This tutorial's target is the 3-phenylpropionate/trans-cinnamate dioxygenase ferredoxin subunit from Saccharopolyspora.

Target sequence: MFAVCRADELAPGESTRFVADVPIAVFNADGVFYAVDDTCTHQDASLSAGFVEGCFVECPLHAAFFDLRDGKPTCPPAKRALRTHQVLVEGGTVYVQLTPREAAVPLETEGAA
Starting binder: GEEYRKFKKLSREVRERLEYLFEENGLYDYDENDPEYIKIMERVYREYPEYFELKEKFLEERQ

Every structure and every binding outcome below is a computer prediction; nothing was measured in a laboratory.

## S11M/Y51H

Would ordering the mutant S11M/Y51H, with one mutation on helix 1 and one on helix 3, give me a better binder than I have now?

Yes, a better binder is predicted, and both mutations are carried forward. Ser11 hydrogen-bonds to the target's Glu58; Met11 instead packs against target Phe51, Val52 and Glu53. His51 keeps Tyr51's hydrogen bond to Glu58 but loses its packing there. The likely gain is a greasy side chain meeting a greasy patch, though the two mutations are not separated.

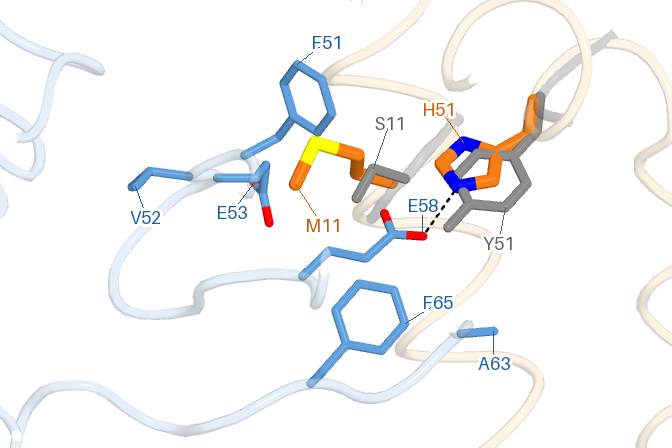
S11M/Y51H, with the old side chains in gray, the new ones in orange and target residues including Phe51, Val52, Glu53 and Glu58 in blue. Only one of the repeated predictions is pictured each time, with dashes for its possible hydrogen bonds; only those that persist from model to model count as bonds in the text.

## K8E/F22M/D29I

Does K8E/F22M/D29I, two mutations on helix 1 and one in the loop after it, impair binding to the target?

No; predicted binding is left about where it was, and the best design so far stands. Lys8 packs on target Glu53, while Glu8 only grazes it, perhaps because like charges repel. Met22 keeps Phe22's contact with Pro76 but not the one with Cys75. Ile29 gives up Asp29's salt bridge with target Lys79. None of these contacts looks indispensable here.

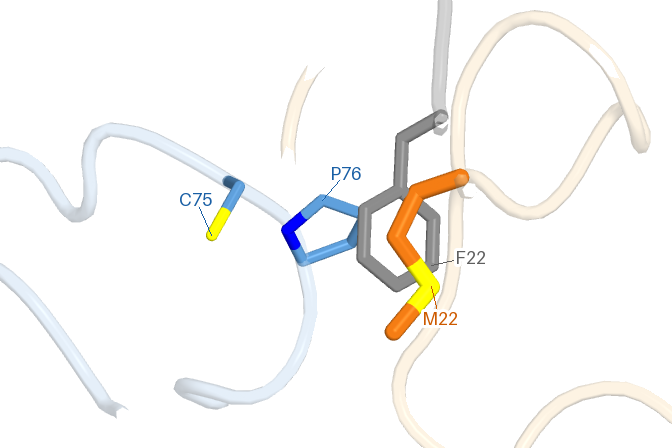
F22M beside target residues Cys75 and Pro76.

## R12F/E32R

Could you say whether R12F/E32R, on helix 1 and in the loop, is a favourable change for binding the target?

Neutral: the prediction is neither favourable nor harmful, so neither mutation is kept. Phe12 packs on target Glu53 just as Arg12 does. Arg32 loses Glu32's hydrogen bond to target His42 and makes only slight contact with it. That bond probably contributes little.

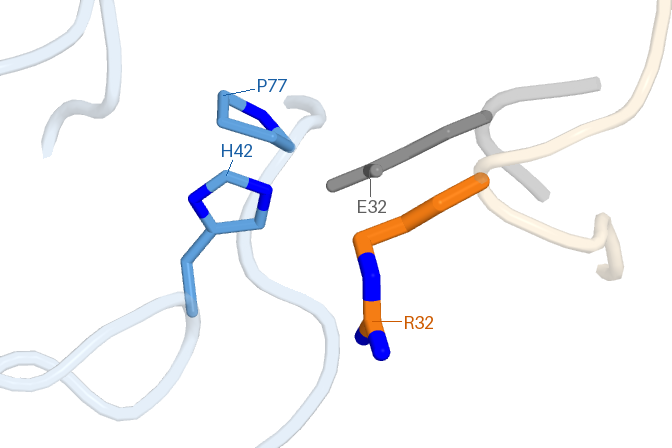
E32R near target residues His42 and Pro77.

## R12H/E19Q

Would I get a better binder by ordering R12H/E19Q, both mutations on helix 1?

No, an equivalent binder is expected, and the best design so far is unchanged. His12 still packs on target Glu53. Gln19 trades Glu19's packing on Thr74 for a light touch on Thr74 and Cys75, while the binder's Arg15 now packs on Thr74. Position 12 seems to accept quite different side chains, provided they still cover Glu53.

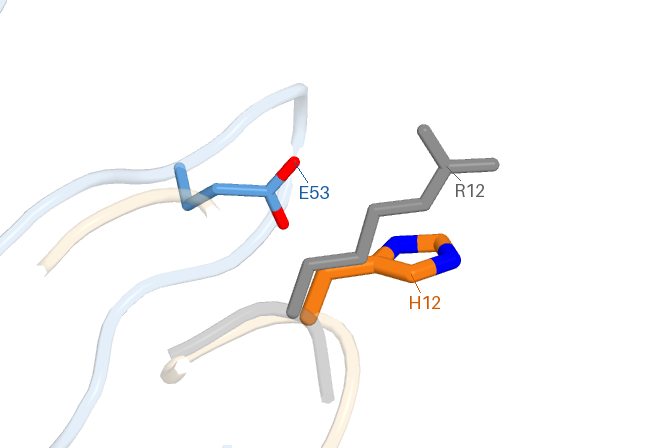
R12H facing target residue Glu53.

## E23R/Y28M

Does E23R/Y28M, at the end of helix 1 and in the following loop, weaken this binder's hold on the target?

No, it improves predicted binding, and the pair joins the best design so far. Residue 23 has no lasting contact before or after. Tyr28 has none either, but Met28 packs on target Cys75, a plausible match of greasy surfaces. Nearby, Tyr30 gains packing on Pro77 and a hydrogen bond to its backbone, while Asp29 loses its salt bridge with Lys79 and Glu32 its hydrogen bond to His42.

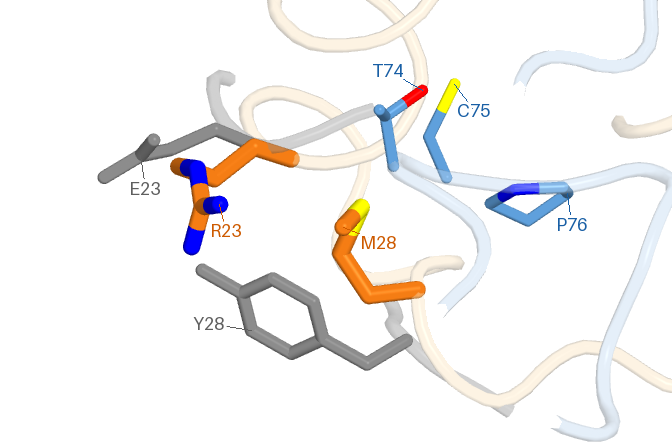
Y28M and E23R near target residues Thr74, Cys75 and Pro76.

## R15Y/R62S

Sorry to trouble you, but is R15Y/R62S, on helices 1 and 3, a favourable change for binding?

No, unfavourable: the mutant is predicted to bind worse and is dropped. Tyr15 still packs on target Phe56 and Phe65 but cannot replace Arg15's salt bridge with Glu53. Arg62 packs on Phe51 and hydrogen-bonds to the backbone of Ala49 and Gly50; Ser62 reaches nothing. The short side chain and the missing charge are both plausible culprits, and the trial cannot apportion the loss.

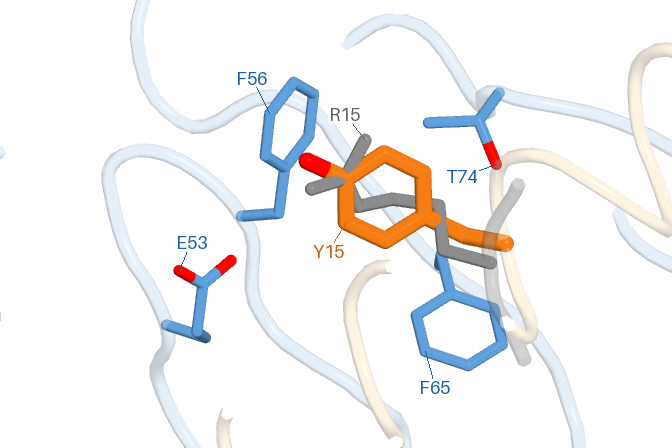
R15Y among target residues Glu53, Phe56, Phe65 and Thr74.

## E32D/P35E/Y37Q

Would ordering E32D/P35E/Y37Q, a loop mutation and two on helix 2, give me a better binder than the best design so far?

Yes, a better binder is predicted, and all three mutations are carried forward. Yet the contacts do not explain why. Asp32 nearly loses Glu32's salt bridge with target Lys79, residue 35 touches nothing steadily, and Gln37 packs on Pro76 where Tyr37 packs on Pro77. Tyr30 also lets go of both prolines. In return, Asp31's backbone hydrogen-bonds to Lys79 and Met41 packs on Ala63.

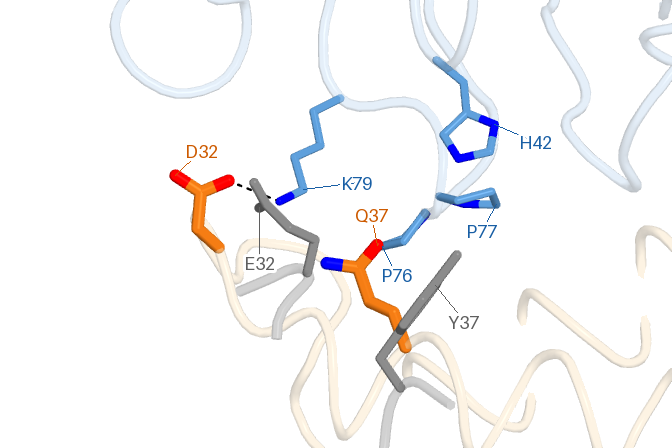
Y37Q and E32D near target residues His42, Pro76, Pro77 and Lys79.

## K8V/M11N/L18Q

Does K8V/M11N/L18Q, three mutations along helix 1, impair binding to the target?

Yes, binding is predicted to be impaired, so the best design so far stays. Val8 still packs on target Glu53. Asn11 gains a hydrogen bond to Glu58 but loses Met11's packing on Phe51 and Val52. Gln18 hydrogen-bonds to the backbone of Ala63 and Pro76 and packs on Cys75, but leaves Leu18's packing on Ala63 and Phe65. New polar bonds apparently do not repay the lost greasy contact.

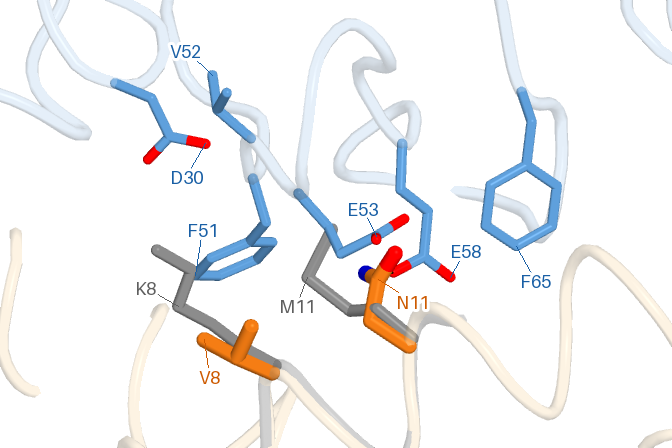
M11N and K8V near target residues including Phe51, Val52, Glu53 and Glu58.

## R12H/H51Y/K55H

Is R12H/H51Y/K55H, one mutation on helix 1 and two on helix 3, a change that favours binding?

No, it is strongly unfavourable: predicted binding is far worse, and nothing is kept. His12 still covers target Glu53 and Tyr51 still hydrogen-bonds to Glu58. The biggest change in contacts is at 55. Lys55 has a salt bridge with Glu58 and hydrogen bonds to the backbone of Cys59, Pro60 and His62; His55 keeps only packing on Phe51 and Pro60 and a hydrogen bond to Glu58. Losing the longer, charged side chain probably hurts most, though the trial does not isolate it.

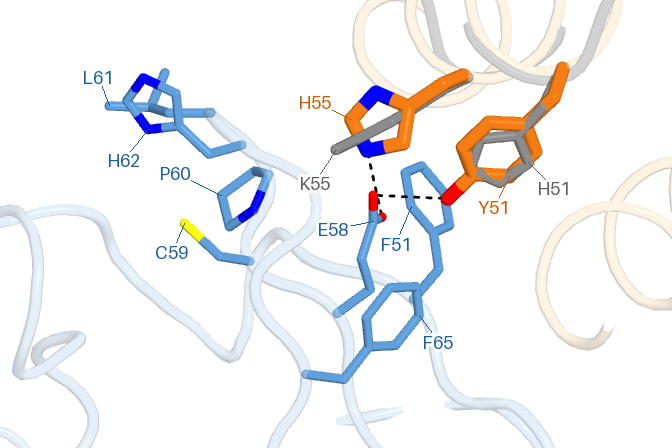
K55H and H51Y near target residues including Phe51, Glu58, Cys59, Pro60 and His62.

## Y30A/Q37Y/K39R

Would the mutant Y30A/Q37Y/K39R, changed in the loop and on helix 2, be a better binder to order?

No, a worse binder is predicted, and the best design so far remains. Tyr37 packs on target Pro76 and Pro77, more than Gln37 manages. Ala30 makes only faint contact, and residue 39 has no steady contact either way. Elsewhere, Met41 loses its packing on Ala63 and Pro77, so the bulkier Tyr37 may disturb its neighbours.

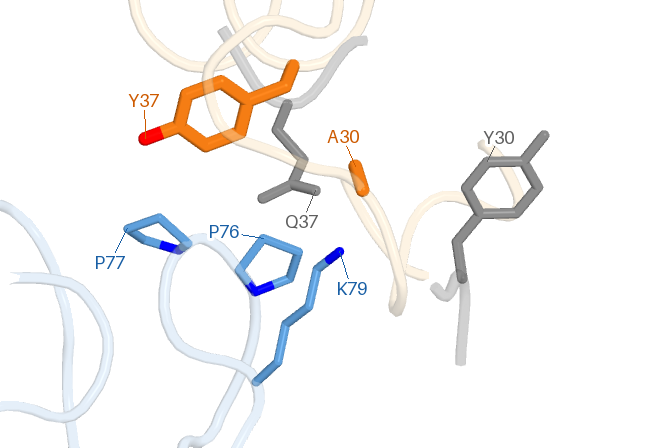
Q37Y and Y30A near target residues Pro76, Pro77 and Lys79.

## M11K/R12N

Does M11K/R12N, a neighbouring pair on helix 1, harm binding to the target?

Yes, binding is predicted to be far worse, and the pair is discarded. Lys11 keeps Met11's packing on target Phe51, Val52 and Glu53, and even adds hydrogen bonds to the backbone of Phe51 and Phe56. Asn12 scarcely reaches Glu53, and Arg15 loses its salt bridge with that residue. Placing a charge on a largely greasy patch may cost more than the added bonds return.

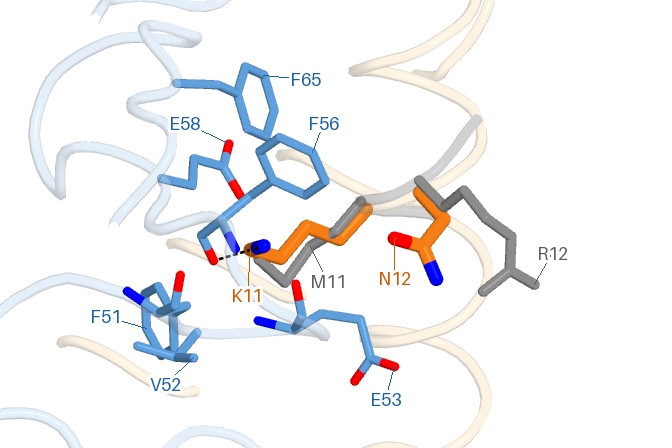
M11K and R12N near target residues including Phe51, Val52, Glu53 and Phe56.

## K8I/L18E/L59F

May I ask whether K8I/L18E/L59F, two mutations on helix 1 and one on helix 3, is favourable for binding?

No, it is unfavourable, with far worse binding predicted, and it goes no further. The model does not place the mutant reliably, so its new contacts cannot be read. What is at stake is clear: Leu18 packs on target Ala63 and Phe65, and Leu59 on Phe51 and Pro60. A charged Glu18 beside Phe65 is a plausible problem, but the blame cannot be divided.

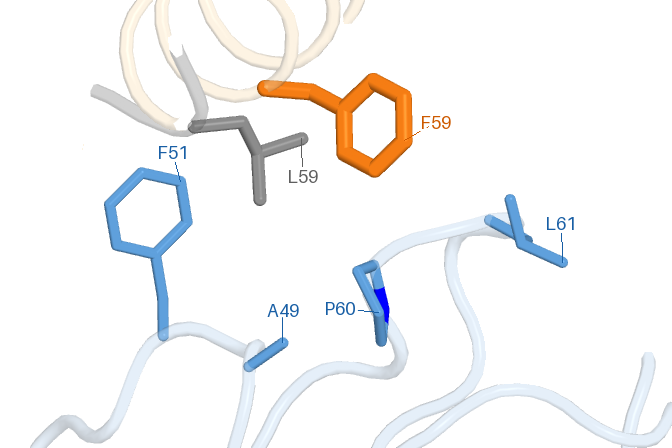
L59F near target residues Ala49, Phe51, Pro60 and Leu61.

## K8Q/Q37Y

Would K8Q/Q37Y, on helices 1 and 2, be worth ordering as a better binder?

No, a worse binder is predicted, and the best design so far holds. Gln8 swaps Lys8's packing on target Glu53 for a hydrogen bond to the backbone of Val52. Tyr37 again packs on both Pro76 and Pro77. The contacts do not account for the loss, but this is the second mutant with Tyr37 restored to fall behind.

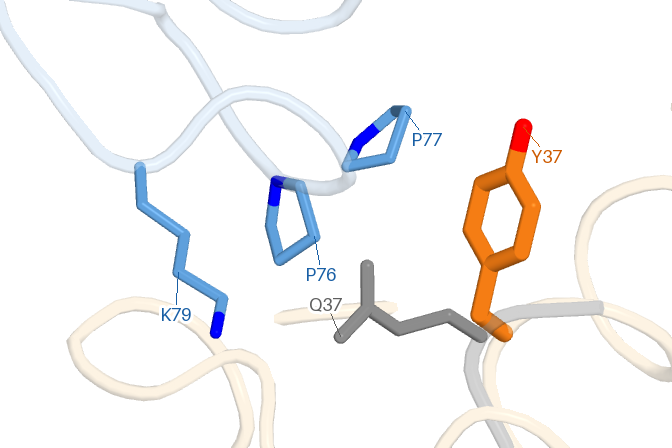
Q37Y near target residues Pro76, Pro77 and Lys79.

## Y4F/K8L/K9R

Does Y4F/K8L/K9R, three mutations near the start of helix 1, impair binding?

No, it improves predicted binding, and all three mutations are carried forward. Tyr4 only skims target Phe51, whereas Phe4 packs on it, as a less polar ring might. Leu8 packs on Glu53 as Lys8 does, and residue 9 has no steady contact in either form. Phe4 offers the clearest new contact, but the trial does not isolate its effect.

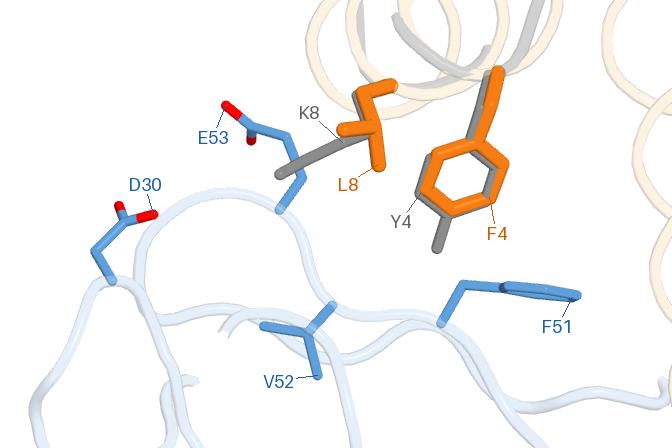
K8L and Y4F near target residues Asp30, Phe51, Val52 and Glu53.

## Y30A/D34E

Is Y30A/D34E, in the loop and at helix 2, a favourable change for binding the target?

Neutral: predicted binding is about the same, so the best design so far is kept. Tyr30 touches target Lys79 only lightly, and Ala30 does not hold on to anything. Residue 34 has no steady contact before or after. With so little contact to lose, a flat result is unsurprising.

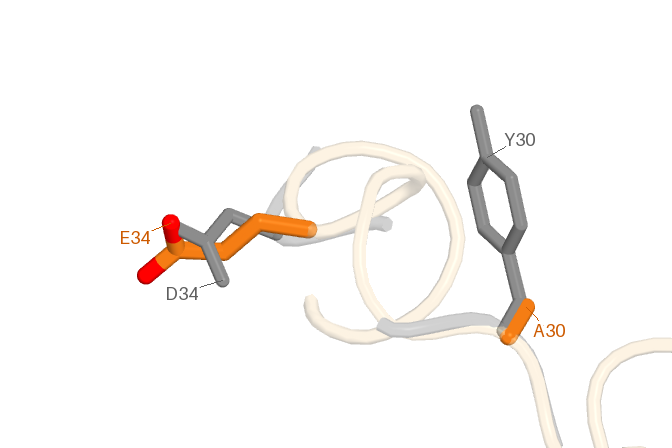
Y30A and D34E, with no target residue close enough to be drawn.

## E2A/K6L/Y45R

Would ordering E2A/K6L/Y45R, two mutations on helix 1 and one on helix 2, get me a better binder?

No, an equivalent one is predicted, and no mutation is adopted. Residues 2 and 6 make no steady target contact in either form. Tyr45 just brushes target His62 and Ala63, and Arg45 loses even that. These positions seem to lie outside the working interface.

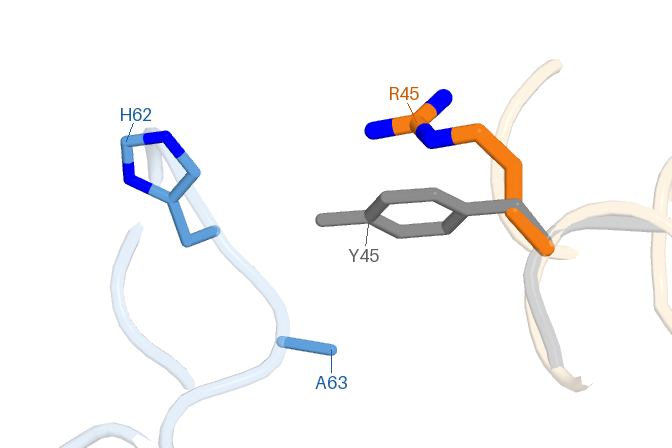
Y45R near target residues His62 and Ala63.

## F7Q/M41F

Does F7Q/M41F, on helices 1 and 2, impair binding of this binder to the target?

Yes, binding is predicted to be far worse, and the best design so far is unchanged. Phe7 packs on target Phe51; the polar Gln7 makes no steady contact. Phe41 packs on Pro76 and Pro77 but abandons Met41's contact with Ala63. Phe4 also loses Phe51, and Leu18 loses Ala63. Removing an aromatic ring from the Phe51 patch is a likely cause, though M41F may share it.

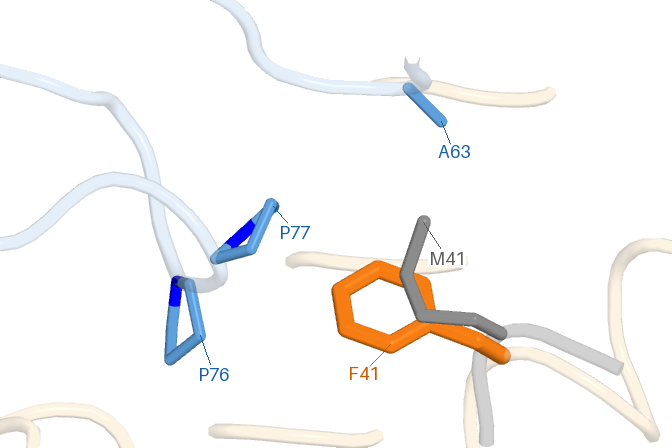
M41F near target residues Ala63, Pro76 and Pro77.

## The final design

The best design overall is the one that took in Y4F/K8L/K9R, on top of the earlier gains. It is predicted to bind far better than the starting binder.

Final binder: GEEFRKFLRLMREVRERLEYLFRENGLMDYDDNDEEQIKIMERVYREYPEHFELKEKFLEERQ

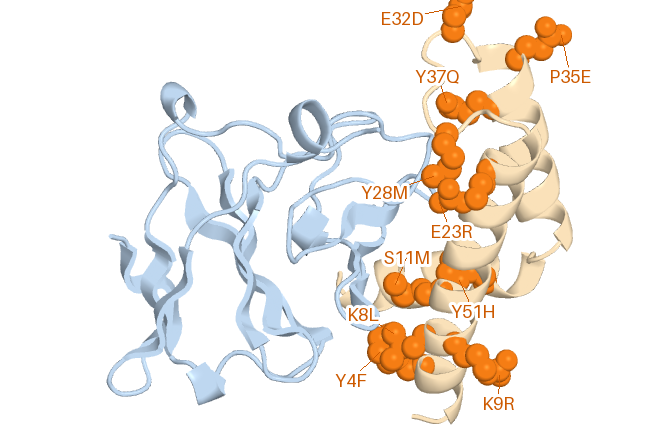
The whole final complex, with the target in pale blue, the binder in pale orange and the side chains that differ from the start as orange spheres.

## What this target wants

The predictions favor a greasy face on helix 1. Phe4, Phe7 and Met11 cover target Phe51, and Leu18 covers Ala63 and Phe65. Polar or charged replacements at 7, 11 and 18 appear only in mutants that fare worse, always with companions. Helix 3 adds Phe58 and Leu59 against Phe51.

Around that face, the predictions favor long, positively charged side chains: Arg15 for Glu53, Lys55 for Glu58 and nearby backbone, and Arg62 for the backbone of Ala49 and Gly50. Shorter or uncharged substitutes there coincide with losses. Position 12 is more forgiving, since Phe and His are both tolerated in otherwise neutral mutants.

Near the target's prolines, Met28 and Gln37 are favored. Tyr37 makes more contact yet sits in the weaker design each time, so contact alone is a poor guide. At position 8, Leu appears in a gain, but Val and Ile appear in losses, so the evidence for a greasy residue there is mixed. The advice, then, is to keep the Phe51 patch greasy, keep the three positive anchors, and avoid trading either for a few new polar bonds.